This site on a bacterial DNA-(apurinic or apyrimidinic site) lyase posed a problem of mixed chemistry. A binder had to cover a largely nonpolar helical surface while accommodating the charged side chains and loops around it. All structures and outcomes described here were computational predictions, and none was measured in a laboratory.

Target sequence: MAGLGNIYVCEALWRARISPRRQAGTIKGERAERLASAVRNVIAEAIEAGGSTLRDYAGADGALGYFQHRFDAYGREGQPCRGAVAGSRCGKPIIRIVQQGRSTFHCPKCQR

Starting design, a 64-residue minibinder with three helices: QDFDEFIEEVKDEKERRRLARLVGIYRLYENILSTGFATKELRRFAERYRELARRLMERIRRSQ

Predicted structure:
Amino acid sequence: MAGLGNIYVCEALWRARISPRRQAGTIKGERAERLASAVRNVIAEAIEAGGSTLRDYAGADGALGYFQHRFDAYGREGQPCRGAVAGSRCGKPIIRIVQQGRSTFHCPKCQR
Amino acid sequence: QDFDEFIEEVKDEKERRRLARLVGIYRLYENILSTGFATKELRRFAERYRELARRLMERIRRSQ
Repeated sequence: MAGLGNIYVCEALWRARISPRRQAGTIKGERAERLASAVRNVIAEAIEAGGSTLRDYAGADGALGYFQHRFDAYGREGQPCRGAVAGSRCGKPIIRIVQQGRSTFHCPKCQR
Repeated sequence: QDFDEFIEEVKDEKERRRLARLVGIYRLYENILSTGFATKELRRFAERYRELARRLMERIRRSQ
């Protein structure tokens, strides 16, 4: 498995409507604020969902709790985006790309 | 001293869980940073949680 960071960043980028094709150094201003907020929310949800793993965690294994969480992007290649665009449901198929040896999942319409 | 090693030595359950939570949050941020989306803001958050965990560890160490 590609590790927890990849899962969380895919979910956070989707929530923040930020394309994974952007280089990190170009993420500034409102986009940076949205990403920071999305990351905090994804982590908070993972901790709440993974209570038993965090209860025992000396190594921060929240993955099991987060795996029970319903994803919006990660692992959903080919499935319809659940986002809203201009007041309508998006529905664009989620796309998988490979970045730095890892699968990244995103909506090409919602995430800019 | 390694956070994992110290957490095992914490006698008070409430304090051990509190420290483990801070360390867990710190490590989740580090995992995200390793994906290449290491913005300055995310790095600051990771460092903040690392420092919060370190401070709590020192306080617990002095109290037991």

Each variant was made from the best design so far, the incumbent, and compared with it. Replacements always refer to the binder.

## Variant 1: positions 28, 32 and 35

In p.Leu28Tyr + p.Ile32Val + p.Thr35Ala, helix 2 and the following loop changed. Binder Leu28 and Ile32 had shared target Tyr8 and Ile43, Ile32 also reached target Val9 and Val39, and Thr35 covered target Gly5 and Val9. Judged against the incumbent, the predicted hold was far looser. No reliable placement emerged, so a disturbed nonpolar fit was only a plausible explanation.

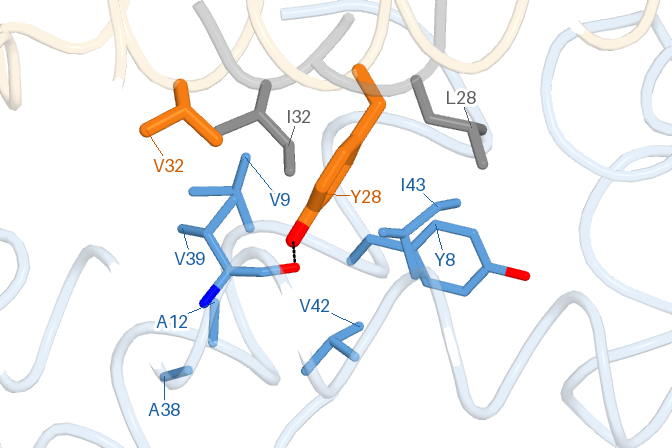
Replacements p.Leu28Tyr + p.Ile32Val near target Tyr8, Val9, Val39 and Ile43, with old side chains gray, new ones orange and target residues blue. Here and below, any dashes link polar atoms that lie close in one sampled model; the discussion ignores those that don't recur across predictions.

## Variant 2: positions 25, 38 and 41

Before p.Ile25Val + p.Ala38Leu + p.Glu41Asn, binder Ile25 rested against target Ile47, Ala38 grazed target Ala24, and Glu41 grazed target Ala32 and Ala36. These replacements yielded a much looser predicted binder. Its position on the target was uncertain, leaving no contacts to explain the loss.

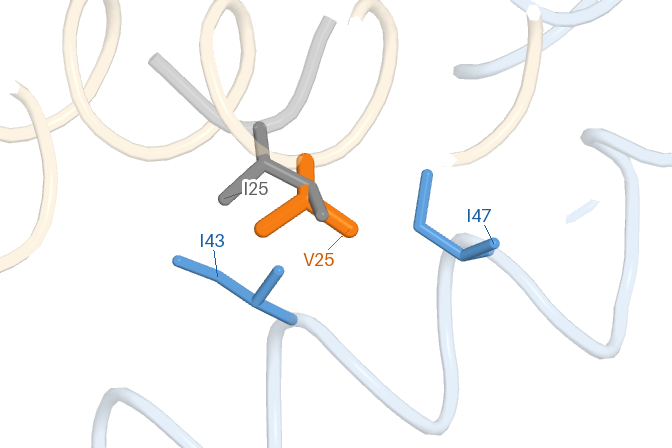
Replacement p.Ile25Val beside target Ile43 and Ile47.

## Variant 3: positions 23, 36 and 39

The set p.Val23Ile + p.Gly36Ala + p.Thr39His altered peripheral residues. Binder Val23 had no steady contact, while loop residues Gly36 and Thr39 brushed target Ala24, the latter also target Ile27 and Leu35. The computed verdict for binding was impairment.

Binder Ile23 met target Tyr57, Ala36 met target Val9, and His39 lay on target Ala32 and Ala36, hydrogen-bonding to Glu33. However, the binder shifted, losing contacts with target Gly5, Val39 and Arg102. That displacement may have outweighed the local gains.

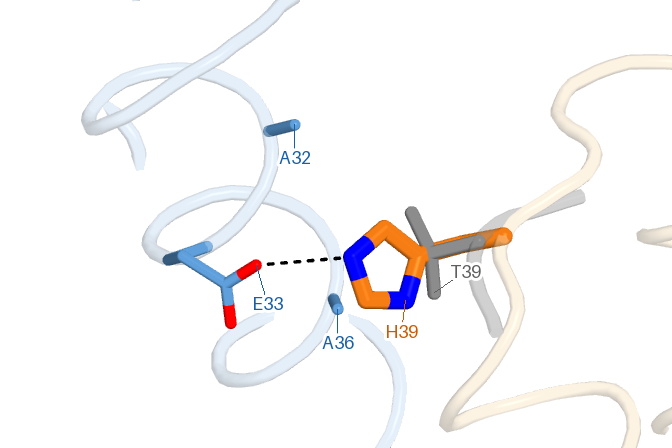
Replacement p.Thr39His near target Ala32, Glu33 and Ala36, with the old binder overlaid on the new pose.

## Variant 4: position 25

The lone replacement p.Ile25Pro removed a helix 2 side chain that touched target Ile47. Modelled binding moved sharply downward, and the binder could not be placed reliably. Proline lacks a backbone amide hydrogen, so it probably disrupted this central helix from within.

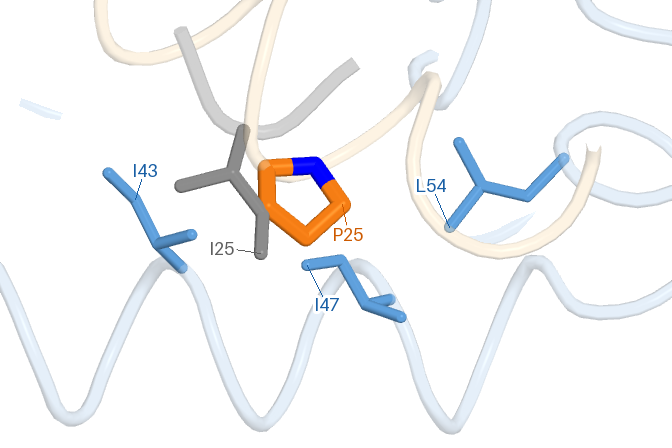
Replacement p.Ile25Pro, overlaid on the earlier pose, near target Ile43, Ile47 and Leu54.

## Variant 5: positions 25, 29 and 41

With p.Ile25Phe + p.Tyr29Arg + p.Glu41Lys, the binder exchanged its partner for target Ile47, the tyrosine covering target Val39 and Ile43, and the glutamate skimming target Ala32 and Ala36. Per the model, this probably impaired recognition severely. No dependable complex resulted. Crowding at position 25 or a charge on the nonpolar patch could have contributed, but neither was isolated.

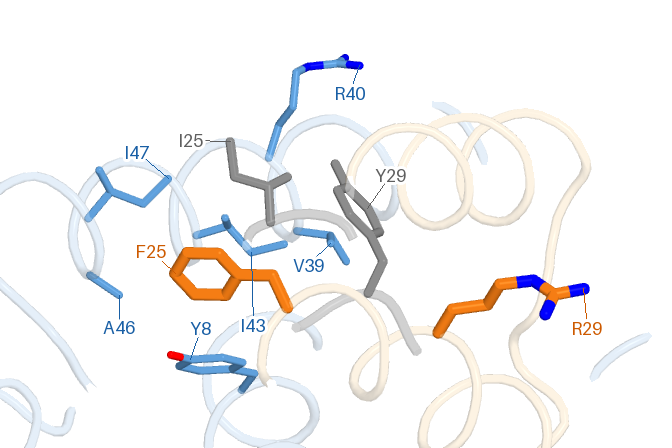
Replacements p.Ile25Phe + p.Tyr29Arg near target Val39, Arg40, Ile43 and Ile47.

## Variant 6: positions 7, 25 and 42

In p.Ile7Gly + p.Ile25Pro + p.Leu42Gln, binder Ile7 had lacked a steady partner, whereas Ile25 and Leu42 had touched target Ile47 and Val39, respectively. Against the incumbent, the expected hold was far looser, with no trustworthy placement. The proline had been damaging alone, so little could be learned about its companions.

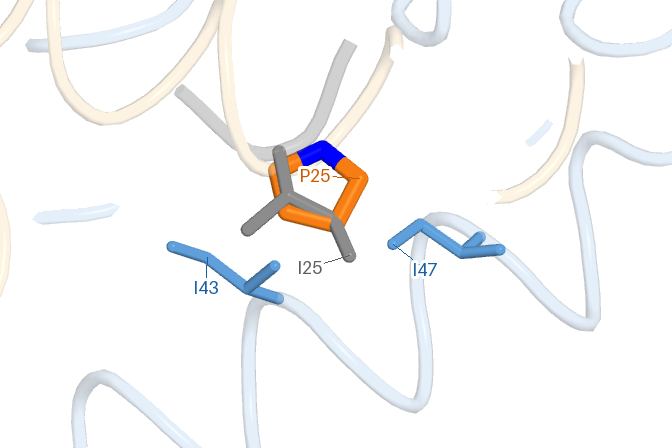
Replacement p.Ile25Pro, superimposed on the earlier pose, beside target Ile43 and Ile47.

## Variant 7: positions 24, 25 and 41

Before p.Gly24Ile + p.Ile25Ala + p.Glu41Pro, binder Gly24 only grazed target Tyr57, Ile25 leaned on target Ile47, and Glu41 skimmed target Ala32 and Ala36. The combination yielded a tighter predicted binder, which became the incumbent.

Binder Ile24 now spanned target Ile47, Leu54 and Tyr57, while Ala25 made only light contact. Binder Pro41 met target Ala32 and Glu33 at the start of helix 3, where proline is generally well tolerated. Elsewhere, binder Glu8 gained a salt bridge to target Arg55. Moving nonpolar bulk from position 25 to 24 plausibly filled the site better, although the three replacements shared the credit.

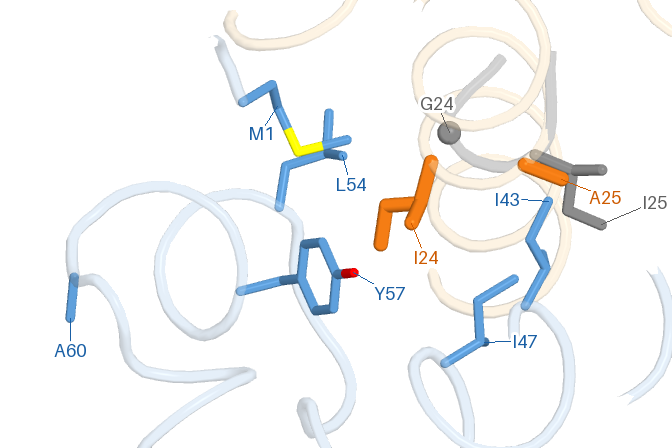
Replacements p.Gly24Ile + p.Ile25Ala among target Ile43, Ile47, Leu54 and Tyr57.

## Variant 8: positions 20, 23 and 28

The set p.Ala20Asn + p.Val23Ile + p.Leu28Ile lay along helix 2. Binder Ala20 had touched target Thr53, Val23 target Leu54, and Leu28 target Met1, Leu4, Tyr8 and Ile43. The predicted verdict was severe impairment.

Binder Asn20 merely brushed target Ser52, Ile23 had no steady partner, and Ile28 kept only target Tyr8 and Ile43. Isoleucine branches nearer the backbone than leucine, which may have reduced coverage, though all three positions lost contact.

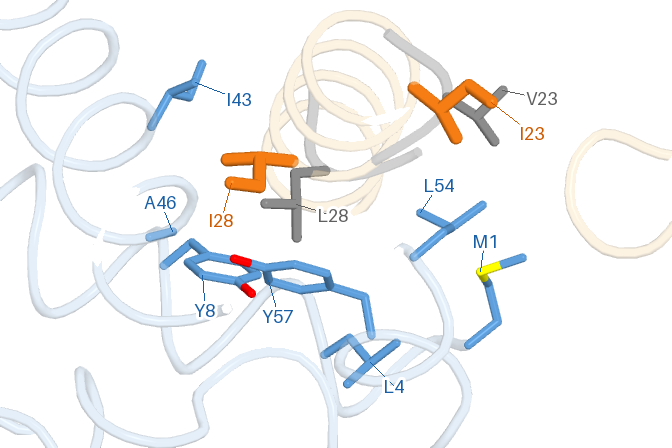
Replacements p.Leu28Ile + p.Val23Ile near target Met1, Leu4, Tyr8, Ile43 and Leu54.

## Variant 9: positions 8, 24 and 34

Ahead of p.Glu8Phe + p.Ile24Gln + p.Ser34Asp, binder Glu8 paired with target Arg55, Ile24 covered target Ile47, Leu54 and Tyr57, and Ser34 had no stable contact. Computed binding moved steeply downward.

Binder Phe8 found no partner, Gln24 retained only target Ile47, and Asp34 scarcely reached target Arg102. Both the lost salt bridge and a polar amide on a nonpolar patch were likely costs.

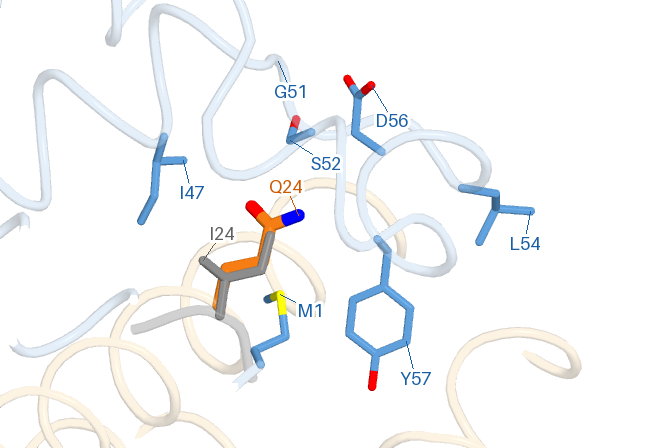
Replacement p.Ile24Gln near target Ile47, Leu54 and Tyr57.

## Variant 10: positions 21, 24 and 41

In p.Arg21Asn + p.Ile24Val + p.Pro41Phe, binder Arg21 had lain along target Ile47 and formed a salt bridge with Glu48. Binder Ile24 had covered target Ile47, Leu54 and Tyr57, and Pro41 target Ala32 and Glu33. Per the model, recognition was probably greatly impaired.

Binder Asn21 lost the salt bridge, Val24 kept the same partners, and Phe41 contacted target Ala32, Leu35 and Ala36. Binder Ile32 also left target Ile43. The missing charge pair and altered packing were reasonable suspects.

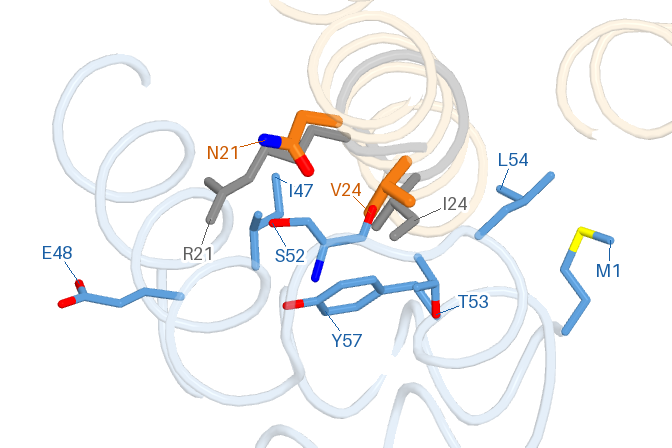
Replacements p.Ile24Val + p.Arg21Asn near target Ile47, Glu48, Leu54 and Tyr57.

## Variant 11: position 45

The replacement p.Phe45Asp exchanged a helix 3 ring that had rested on target Ala36 and Arg40. Judged against the incumbent, the predicted hold was firmer, and the variant was carried forward.

Binder Asp45 formed a salt bridge with target Arg40. Binder Arg44 gained another with target Glu33, while also approaching the like-charged target Arg40. This single replacement owned the improvement, probably because a carboxylate complemented the arginine better than an aromatic ring had.

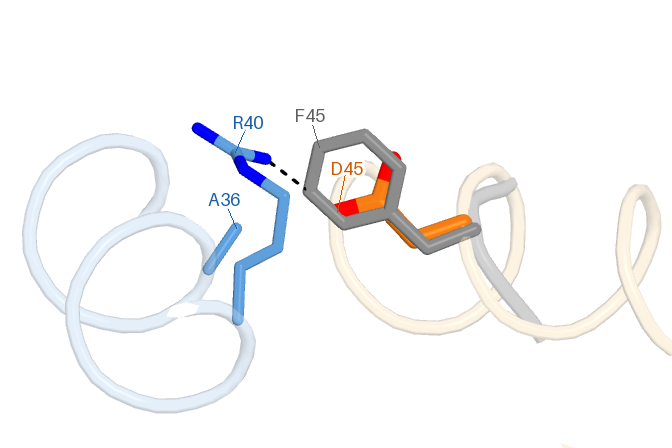
Replacement p.Phe45Asp beside target Ala36 and Arg40.

## Variant 12: positions 23, 32 and 35

Before p.Val23Glu + p.Ile32Thr + p.Thr35Ser, binder Val23 touched target Leu54, Ile32 target Tyr8 and Ile43, and Thr35 target Gly5 and Val9. Together, the replacements yielded a far looser modelled binder.

Binder Glu23 made no steady contact, Thr32 reached only target Val9, and Ser35 just grazed that valine. Each side chain had become more polar, which probably suited these nonpolar partners poorly.

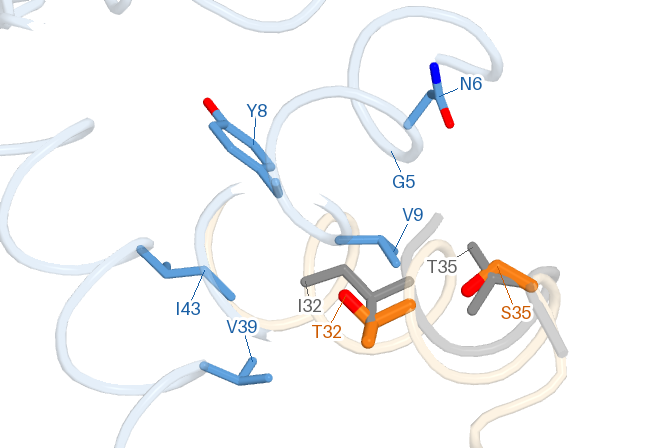
Replacements p.Ile32Thr + p.Thr35Ser near target Gly5, Tyr8, Val9 and Ile43.

## Variant 13: positions 31, 49 and 51

Of the binder residues altered by p.Asn31His + p.Tyr49Glu + p.Glu51Arg, only Asn31 had a steady partner, target Met1. The computed verdict was improvement, making this the incumbent.

Binder His31 settled against target Leu4, and Leu42 extended to target Leu35 and Ala36. Binder Glu49 and Arg51 made no steady target contact. The histidine ring may have offered a better packing surface, but indirect effects through helix 3 could not be excluded.

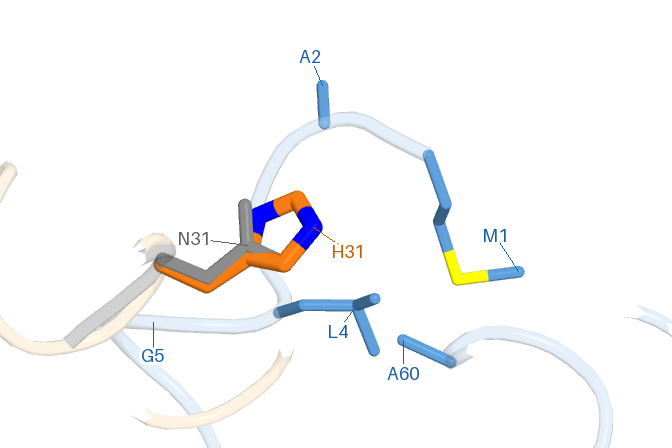
Replacement p.Asn31His near target Met1, Leu4 and Gly5.

## Variant 14: positions 4, 20 and 44

The set p.Asp4Trp + p.Ala20Phe + p.Arg44Trp put an aromatic residue in each helix. Binder Asp4 had hydrogen-bonded to target Tyr57, which Ala20 grazed, and binder Arg44 had paired with target Glu33 near Arg40. Predicted binding moved far downward. Without a reliable complex, added bulk and the removal of polar pairings remained only possible causes.

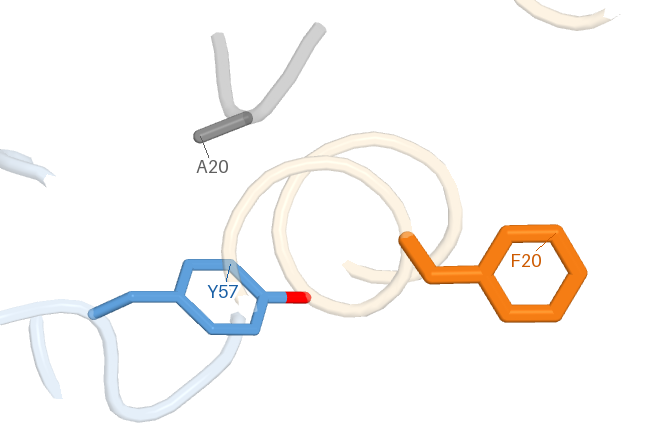
Replacement p.Ala20Phe, overlaid on the earlier pose, beside target Tyr57.

## Variant 15: positions 32, 37 and 41

Ahead of p.Ile32Leu + p.Phe37Leu + p.Pro41Asp, binder Ile32 contacted target Tyr8, Val39 and Ile43. Binder Phe37 nestled among target Val9, Leu13, Pro20 and Ile27, and Pro41 met target Ala32. According to the model, recognition probably suffered heavily.

Binder Leu37 retained only target Leu13, Leu32 touched target Val9 and Val39, and Asp41 made glancing contacts. Leucine seemed too small for the ring's pocket, though that effect was not isolated.

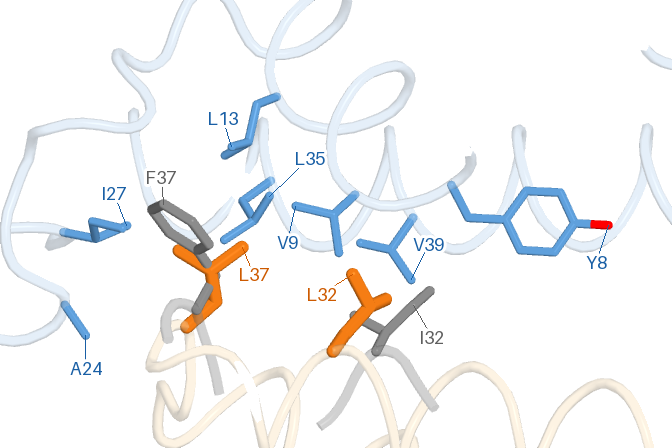
Replacements p.Phe37Leu + p.Ile32Leu near target Tyr8, Val9, Leu13, Ile27 and Val39.

## Variant 16: positions 13, 20 and 21

In p.Glu13Gln + p.Ala20Gln + p.Arg21Ala, binder Glu13 and Ala20 had skimmed target Arg55 and Tyr57, respectively, while Arg21 had engaged target Ile47 and Glu48. Against the incumbent, the modelled hold was looser.

Binder Gln13 had no steady partner, Gln20 brushed target Leu54, and Ala21 hardly reached target Ile47. As in variant 10, losing the arginine's salt bridge and packing was a plausible cause.

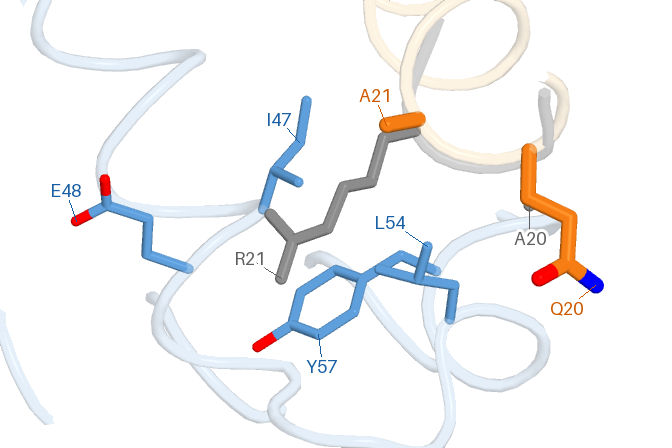
Replacements p.Arg21Ala + p.Ala20Gln near target Ile47, Glu48, Leu54 and Tyr57.

## Variant 17: position 42

The replacement p.Leu42Ile reshaped the side chain covering target Leu35, Ala36 and Val39. It yielded a binder predicted to be roughly equivalent, so the incumbent stayed. Binder Ile42 kept the same partners, and Ile32 picked up target Val9. This patch apparently accepted either branching pattern.

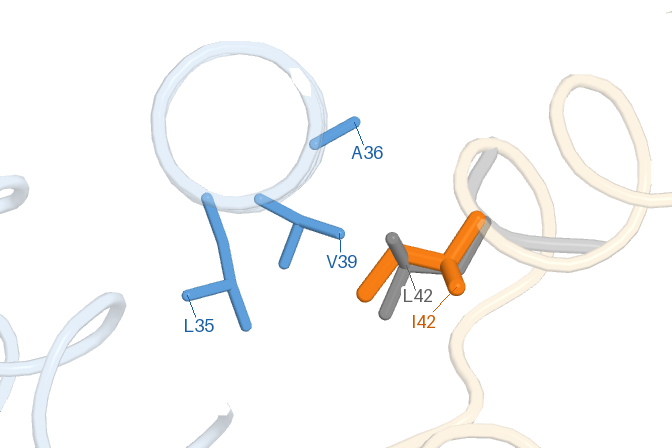
Replacement p.Leu42Ile beside target Leu35, Ala36 and Val39.

## The resulting design and the target's preferences

Variant 13 was the best overall, with a confidently modelled interface and far better predicted binding than the start. It carried p.Gly24Ile + p.Ile25Ala + p.Asn31His + p.Glu41Pro + p.Phe45Asp + p.Tyr49Glu + p.Glu51Arg.

Final sequence: QDFDEFIEEVKDEKERRRLARLVIAYRLYEHILSTGFATKPLRRDAERERRLARRLMERIRRSQ

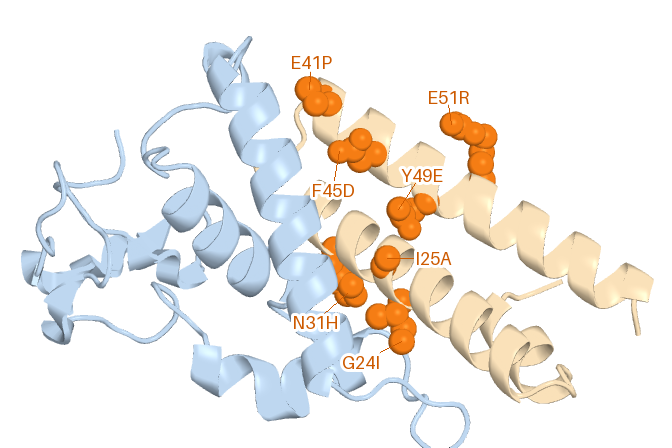
The final complex, with the target pale blue, the binder pale orange and side chains that differ from the start as orange spheres.

The predictions favored a nonpolar face on binder helix 2. Binder Ile24 lay against target Ile47, Tyr57 and Gly59, with a small alanine beside it at position 25. Binder Leu28, Tyr29 and Ile32 together covered target Tyr8, Val39 and Ile43, and His31 met target Leu4. In the binder's loop, Thr35 covered target Gly5 and Val9, and the Phe37 ring occupied the pocket formed by target Val9, Leu13, Pro20 and Ile27. Helix 3 accommodated proline at 41 and either leucine or isoleucine at 42.

Around that center, the predictions favored complementary polar groups. The clearest case was binder Asp45 opposite target Arg40. Binder Arg21 with target Glu48, Arg44 with target Glu33, and Asp4 with target Tyr57 were supported less directly, having been replaced only in combinations.

The clearest thing to avoid was proline within helix 2. On the weaker evidence of combined replacements, the predictions also disfavored polar side chains at binder positions 24 and 32, reshaping Leu28 or Ile32, enlarging Ala20, shrinking Thr35 or Phe37, and giving up the salt bridges at the rim.